The target was a bacterial AAA family ATPase.

Target sequence: MHLKSIKLRPEKYPTREHYPFTLPIFHQTKHLSLDTPVTFFVGENGTGKSTLLEALANACDIHIWRISGVIRYQVNCFEGQLHNYLTLEWSNGRVPGSFFGSEIFKDFANILDEWAVTDPGQLKYFGGKSLVTQSHGQSLMSYFRNRYQIKGIYLLDEPETALSPRSQLELLEILGTNSQAGHAQFVIATHSPILLACTGAKIYSFDHVPVCPIAYEETEHYQIYKNFLMNRKKSKETAPINGSDLHS

Starting minibinder sequence: SLTKKEEKKKDEIKKFVFKYSNRKNSEEVIKLFKEKKGEEFKKILKEGDYIKLLFLVMDYVEEYYRNQ

Predicted structure:
Amino acid sequence: MHLKSIKLRPEKYPTREHYPFTLPIFHQTKHLSLDTPVTFFVGENGTGKSTLLEALANACDIHIWRISGVIRYQVNCFEGQLHNYLTLEWSNGRVPGSFFGSEIFKDFANILDEWAVTDPGQLKYFGGKSLVTQSHGQSLMSYFRNRYQIKGIYLLDEPETALSPRSQLELLEILGTNSQAGHAQFVIATHSPILLACTGAKIYSFDHVPVCPIAYEETEHYQIYKNFLMNRKKSKETAPINGSDLHS
Amino acid sequence: SLTKKEEKKKDEIKKFVFKYSNRKNSEEVIKLFKEKKGEEFKKILKEGDYIKLLFLVMDYVEEYYRNQ
Repeated sequence: MHLKSIKLRPEKYPTREHYPFTLPIFHQTKHLSLDTPVTFFVGENGTGKSTLLEALANACDIHIWRISGVIRYQVNCFEGQLHNYLTLEWSNGRVPGSFFGSEIFKDFANILDEWAVTDPGQLKYFGGKSLVTQSHGQSLMSYFRNRYQIKGIYLLDEPETALSPRSQLELLEILGTNSQAGHAQFVIATHSPILLACTGAKIYSFDHVPVCPIAYEETEHYQIYKNFLMNRKKSKETAPINGSDLHS
Repeated sequence: SLTKKEEKKKDEIKKFVFKYSNRKNSEEVIKLFKEKKGEEFKKILKEGDYIKLLFLVMDYVEEYYRNQ
């Protein structure tokens, strides 16, 4: 483990009138313990999980690769300031890391497609389609396997949006292997019931004020999918619900 | 000397670094990248693993600015 805790300092916030400092969750959440190698942030959009994850990246000196940070800050200069009010406690000093978001792959894919147009002979070898499109899932898994073998702290913002369910199972294995080996620490904002099933992980819910730990089975997405799949099974076995169907 | 294809790829790396890093000295970091990682870049490009290529650039750029 590298990062032990995050302390928020609401007594030092520059305002209460502008996002993200308007959110009660950032005023009432004082401390998050990261006492497991994998920590998940869950909650509905707009509750602050991505905002805290990005503030953590900035506090760790981890660059966030995206196109439009300048535009957001011009509209709301406070949006990029939360990291100034975090205090990080490290076990054995700071470690390097990375931030994964799906936006960068969309933009880089456009660059690679442009390269393929200027070199059409190379495109012919790969079936006349974008190389990123043809091997995106395998190349992305290869990156995760190689990058997460390096000692560090790794922040992932909704990685499931770029991944099929099968690829999410592969990422789950990568997270388990590298976290149990002890060199990699993960903090992941996600809705995926597959990723959230990571053994031994701590789950923090942003649907509570203050942020609090919850069990995997208490996550909203797990409950929604479980109930949907169970109801689908009941509909196939018995059309109406009655008292005689006690063992399904 | 660089071919037309190599000059275009240099320009695309420079555009990517500038657009997404929002950091000064992008020309210097691209020059040093070509000197330090240019052979590895060409090798990965020939292999066709463009995700690995992206992360080679990103890792170097982050390391450069971390050591400033």

All structures and binding effects described here came from computation rather than measurement.

## Step 1: Leu54Trp

Leu54, on the binder's third helix, rested against the target's Phe108. With tryptophan there, the design was predicted to bind worse than the starting sequence, which remained the current lead. The variant could not be placed reliably on the target, but the indole may have been too bulky for a space that suited leucine.

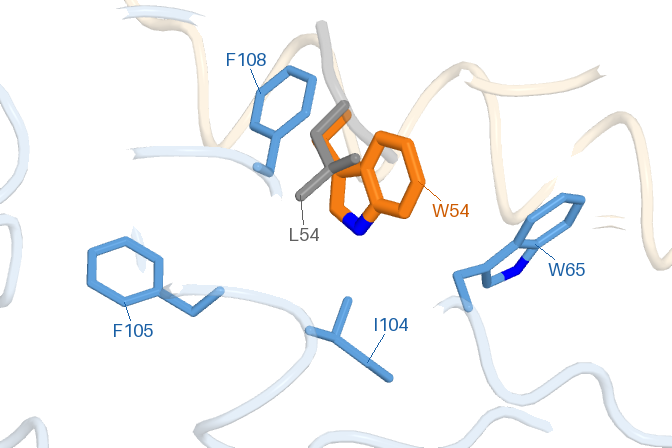
Leu54Trp, with the old side chain in gray, the new one in orange, and target residues Trp65, Ile104, Phe105 and Phe108 in blue. Throughout, dashed lines are the polar contacts of just the one model drawn; the text counts only contacts that most of the models share.

## Step 2: Leu54His/Asp59Val

Histidine replaced the same leucine, while valine replaced Asp59, a helix 3 residue salt-bridged to the target's Arg147. Together they were expected to hurt binding and were dropped. No dependable pose emerged. A polar ring in a greasy site and the missing carboxylate were both plausible costs, though their effects could not be separated.

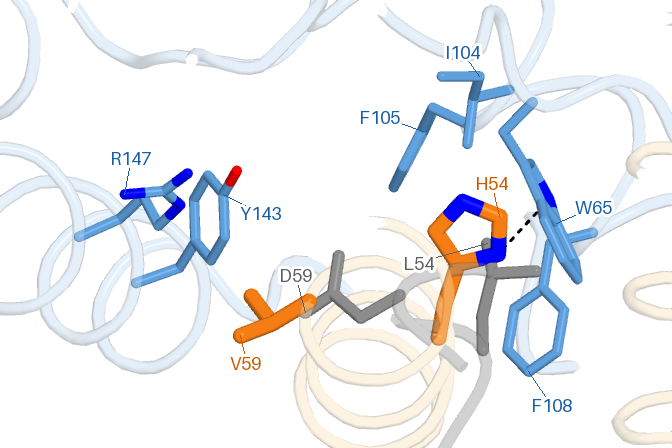
Leu54His/Asp59Val with target residues including Phe108, Tyr143 and Arg147.

## Step 3: Lys9Arg/Lys15Glu

On binder helix 1, Lys9 lay against the target's Trp115, whereas Lys15 had no lasting target contact. The double mutant was predicted to bind far more tightly and became the current lead.

Arg9 stayed on Trp115, and Glu15 made no steady contact. Elsewhere, the binder's Ile13 and Tyr50 gained packing on target Phe108, and its Val17 on target Trp65, although the bridge from Asp59 to target Arg147 disappeared. Arginine's flat guanidinium suits an indole face and may have helped seat the helix, but neither mutation was tested alone.

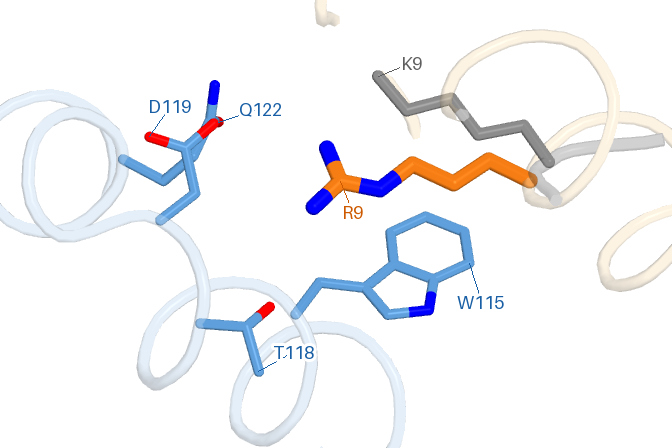
Lys9Arg with the target's Trp115, Thr118, Asp119 and Gln122.

## Step 4: Tyr60Phe

This mutation removed the hydroxyl from Tyr60, a helix 3 residue with no regular partner on the target. The variant ranked far lower than the current lead and was discarded. Phe60 also stayed off the interface, yet the binder's Ile13 and Ile51 lost target Phe108, and its Met58 lost target Ile104. The hydroxyl may have helped hold the binder's helices in register.

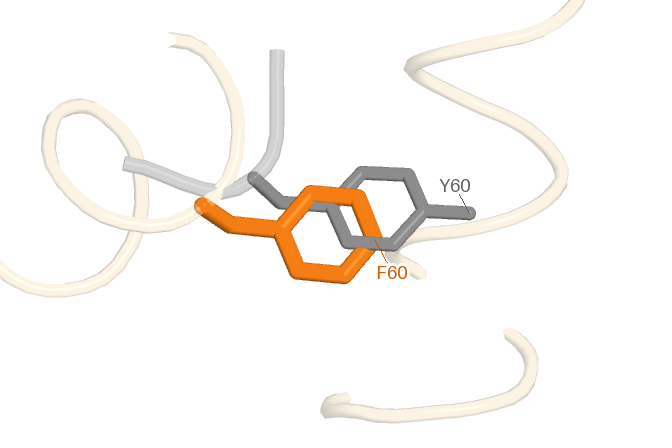
Tyr60Phe, with no target residue near enough to show.

## Step 5: Lys36Glu/Lys42Glu

Two lysines on helix 2, neither in steady contact with the target, became glutamates. The charge reversals were predicted to diminish binding and were not kept.

Neither glutamate engaged the target. The binder gained a hydrogen bond from Arg9 to target Thr118 and a salt bridge from Lys19 to target Asp107, but its Glu12 approached the like-charged target Glu114. Its Ile13 and Tyr50 also came off target Phe108, and Tyr50 off target Leu112. The polar gains apparently did not repay the lost packing.

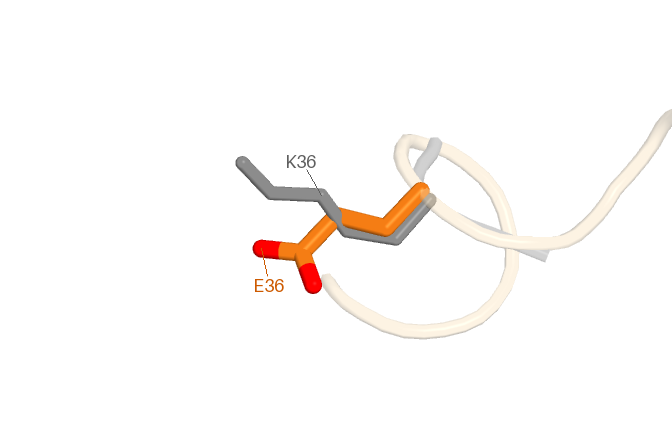
Lys36Glu, with the old binder superimposed on the new pose and no target residue within range.

## Step 6: Arg23Lys/Asn25Asp

Both mutations fell in the loop after helix 1, where Arg23 leaned on the target's His63 and Asn25 had no stable target contact. This design was predicted to bind more weakly, so the current lead stood.

Lys23 still met His63, and the binder's Lys19 and Phe55 picked up target Asp107 and Phe108, respectively. However, its Ile13 and Tyr50 again left Phe108, while its Glu12 lost packing on target Trp115 and neared target Glu114. The loop may influence how the helices settle on the target.

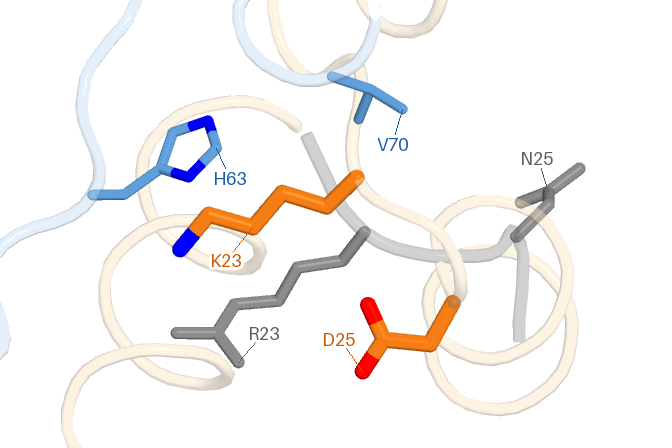
Arg23Lys/Asn25Asp with the target's His63 and Val70.

## Step 7: Lys19Met/Tyr50Leu

Lys19 on helix 1 had touched the target's Ile67, and Tyr50 on helix 3 had spanned the target's Phe108, Leu112 and Trp115. Substituting methionine and leucine was expected to hurt binding severely, and the pair was rejected. There was no trustworthy pose to inspect. Leucine may have been too short to cover the tyrosine's patch, although Lys19Met could also have contributed.

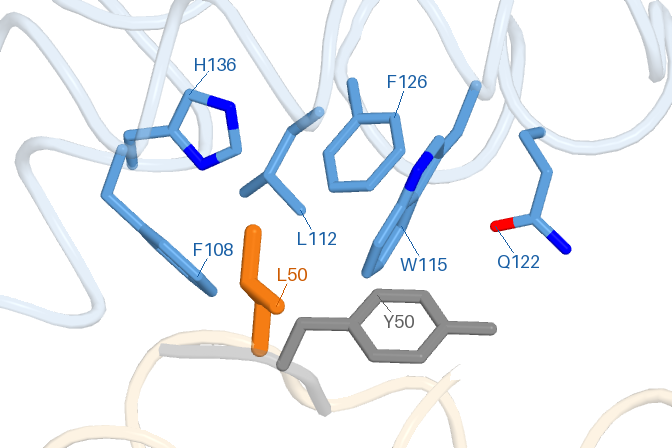
Tyr50Leu, overlaid on the earlier design's pose, with target residues including Phe108, Leu112 and Trp115.

## Step 8: Arg23Pro/Phe55Tyr

Proline replaced the loop arginine beside target His63, and tyrosine replaced Phe55, which sat on helix 3 against the target's Leu140 and Tyr143. The result ranked far lower and was set aside, with no convincing binding orientation. Proline could have strained the loop, or the added hydroxyl could have been costly to bury.

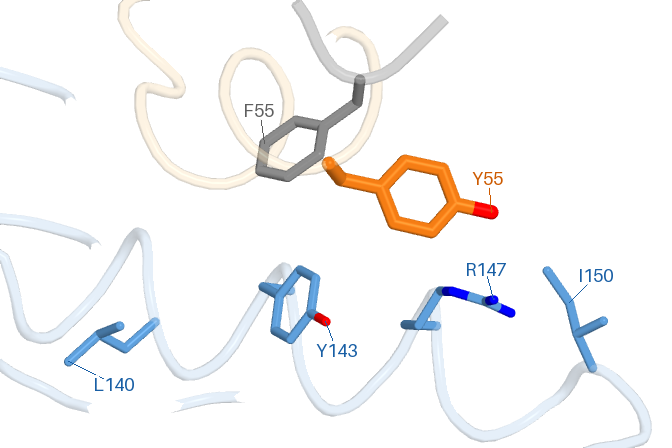
Phe55Tyr with the target's Leu140, Tyr143, Arg147 and Ile150.

## Step 9: Glu12Phe/Tyr20Phe

Two helix 1 residues became phenylalanine. Glu12 had packed against and hydrogen-bonded to target Trp115. Tyr20 had nestled among the target's Trp65, Arg66, Ile67, Ile104 and Asp107, with a hydrogen bond to Asp107 and a main-chain one to Arg66. The variant was predicted to bind worse and was not retained.

The pose shifted. Phe12 met the target's Phe108, Leu112 and Trp115, while Phe20 kept its neighbors, added target Ile111, and traded both hydrogen bonds for a backbone bond to target His63. The binder's Leu45, Tyr50 and Leu53 found new packing, but its Lys5, Arg9 and Ile13 lost target Asp119, Trp115 and Phe108, respectively. The extra hydrophobic contact seemingly came at the expense of helix 1's anchors.

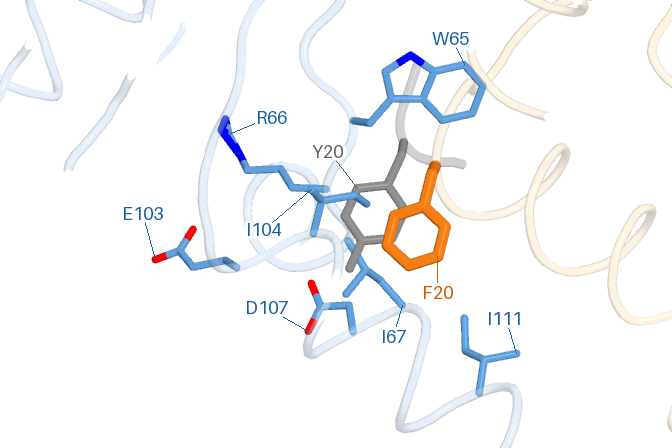
Tyr20Phe with target residues including Trp65, Arg66, Ile67 and Asp107.

## Step 10: Val57Leu

Val57 on helix 3 had no persistent contact with the target. Lengthening it to leucine was predicted to boost binding, and the mutation joined Lys9Arg/Lys15Glu in the current lead. Leu57 did not engage the target either, but the binder's Asn22 gained a hydrogen bond to the backbone of target Arg66. Leucine perhaps filled the binder's core better and so adjusted the loop.

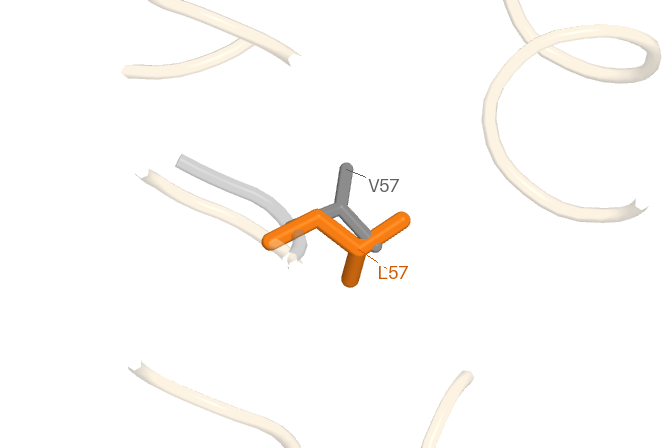
Val57Leu, with no target residue close enough to appear.

## Step 11: Gly48Ser

Gly48, in the loop before helix 3, only grazed the target's Gln122. With serine in its place, the design was predicted to bind far more weakly and was abandoned. No reliable complex was obtained. Glycine allows backbone angles that other residues disfavor, and this turn may have needed them.

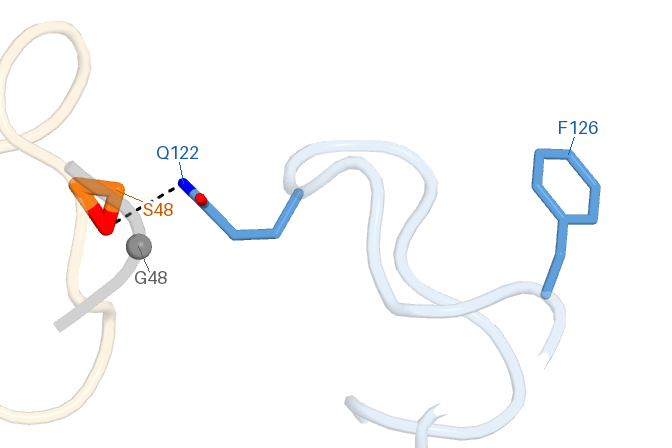
Gly48Ser with the target's Gln122 and Phe126.

## Step 12: Leu53Ala

Leu53 on helix 3, which lacked a steady target contact, was trimmed to alanine. The mutation was predicted to diminish binding sharply, leaving the current lead in place. The binder's position on the target became uncertain, possibly because a cavity between its helices loosened the fold.

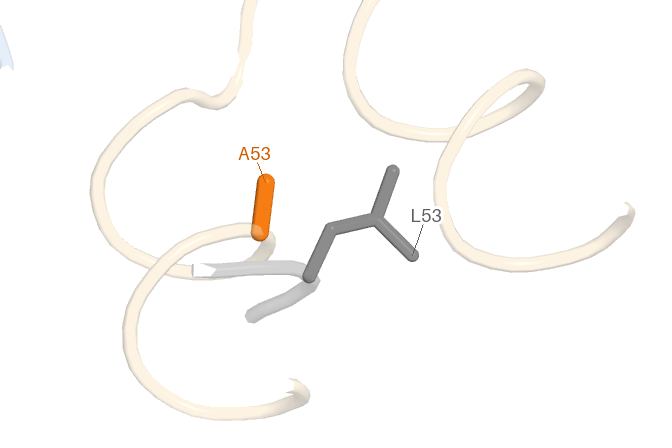
Leu53Ala, with no target residue in drawing range.

## Step 13: Leu45Ile

On helix 2, Leu45 had no sustained target contact and was exchanged for its isomer. The design ranked far lower and was dropped. Ile45 stayed off the target too, but the binder's Tyr20 lost target Trp65, and its Asn22 lost the bond to target Arg66. Branching nearer the backbone may have disturbed helix packing, with effects reaching the interface.

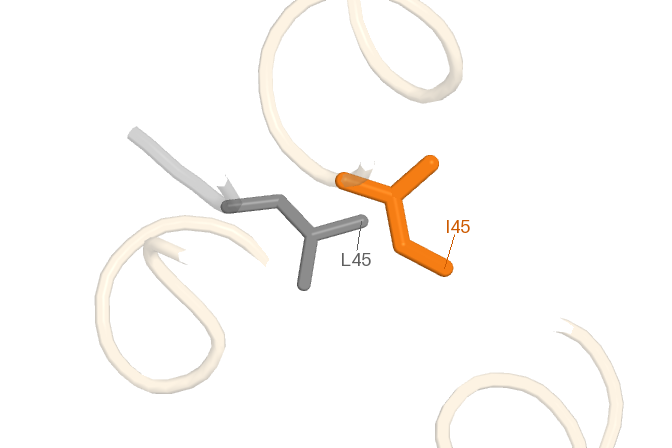
Leu45Ile, with no target residue near enough to draw.

## Step 14: Ile13Met/Arg66His

Ile13 on helix 1 sat against the target's Phe108 and Trp115, while the binder's own Arg66, on helix 3, just brushed target Asp61. Changing them to methionine and histidine was expected to hurt, and neither was kept. Both new residues preserved the old contacts, though the binder's Asn22 lost a hydrogen bond to target Ser68. The contacts did not reveal which mutation was responsible.

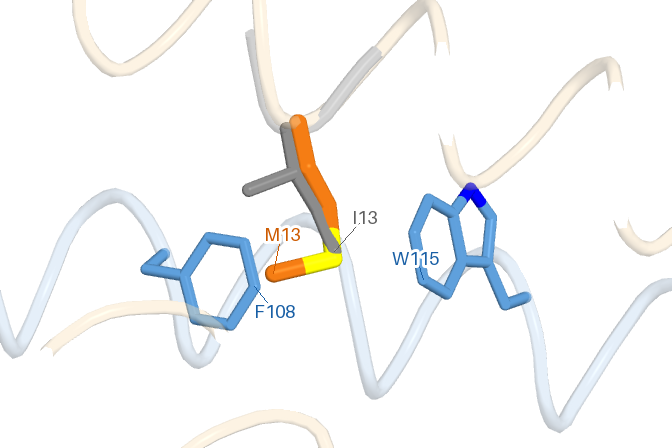
Ile13Met with the target's Phe108 and Trp115.

## Step 15: Lys14Ile

Lys14, on helix 1 without a regular target partner, became isoleucine. Predicted binding was essentially unchanged, and the current lead was retained. Ile14 made no steady contact either, suggesting a position fairly indifferent to this loss of charge.

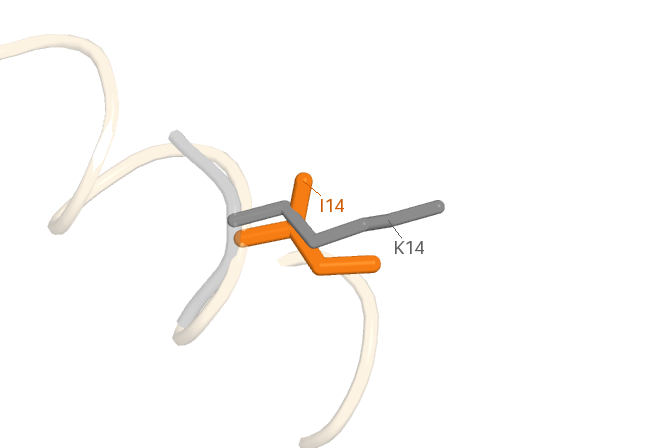
Lys14Ile, with no target residue close enough to include.

## Step 16: Phe16Trp

Phe16 on helix 1 fitted among the target's Ile104, Asp107, Phe108 and Ile111. The tryptophan variant was predicted to bind far worse and was rejected. Trp16 kept the hydrophobic partners but lost Asp107, and the binder's Lys19, Tyr20 and Asn22 lost contacts with target Ile67, Trp65 and Arg66, respectively. The larger ring probably pried the end of helix 1 away from that target loop.

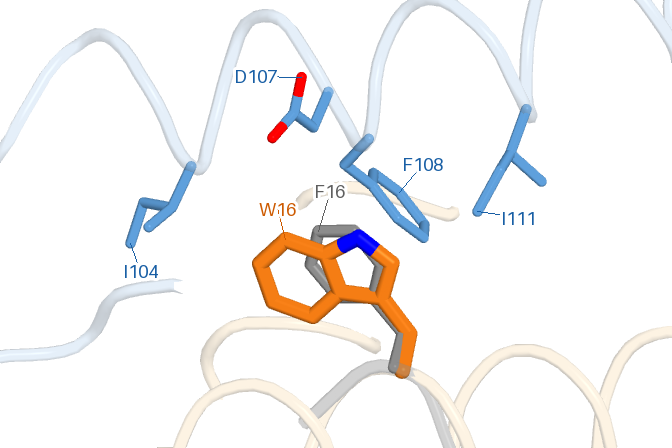
Phe16Trp with the target's Ile104, Asp107, Phe108 and Ile111.

## The final design

The best design carried Lys9Arg/Lys15Glu/Val57Leu. It ranked far higher than the start and had a confidently predicted interface.

Final sequence: SLTKKEEKRKDEIKEFVFKYSNRKNSEEVIKLFKEKKGEEFKKILKEGDYIKLLFLLMDYVEEYYRNQ

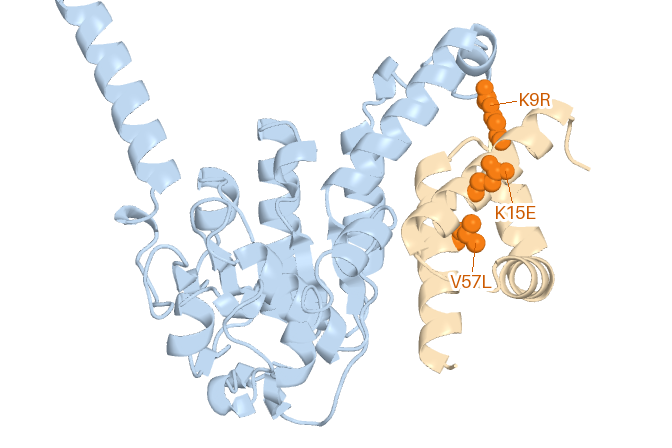
The final complex, with the target in pale blue, the binder in pale orange, and side chains that differ from the start as orange spheres.

## What this target wants

The predictions favored close hydrophobic coverage of the target's Trp65, Phe108 and Trp115. The binder's Ile13, Phe16, Tyr50, Ile51 and Leu54 surrounded Phe108, and its Val17, Tyr20, Met58 and Val61 covered Trp65. Size mattered: phenylalanine at binder position 16 and leucine at 54 both outranked tryptophan. Tyr20, Tyr50 and Phe55 also looked worth keeping, although each was changed only alongside another residue.

Around this patch, the favored design used polar side chains. Its Arg9, introduced together with Glu15, lay on Trp115 and joined Lys5 in pairing with target Asp119. Its Glu12, Tyr20 and Asn22 hydrogen-bonded to the target's Trp115, Asp107 and the loop at Arg66 and Ser68, respectively.

Behind the interface, the predictions favored leucine at binder positions 45, 53 and 57, glycine at 48 and tyrosine at 60, probably to support the fold. They argued against oversized rings in occupied pockets, against trading packing on Phe108 for peripheral salt bridges, and against assuming that a residue is free to change because it does not touch the target.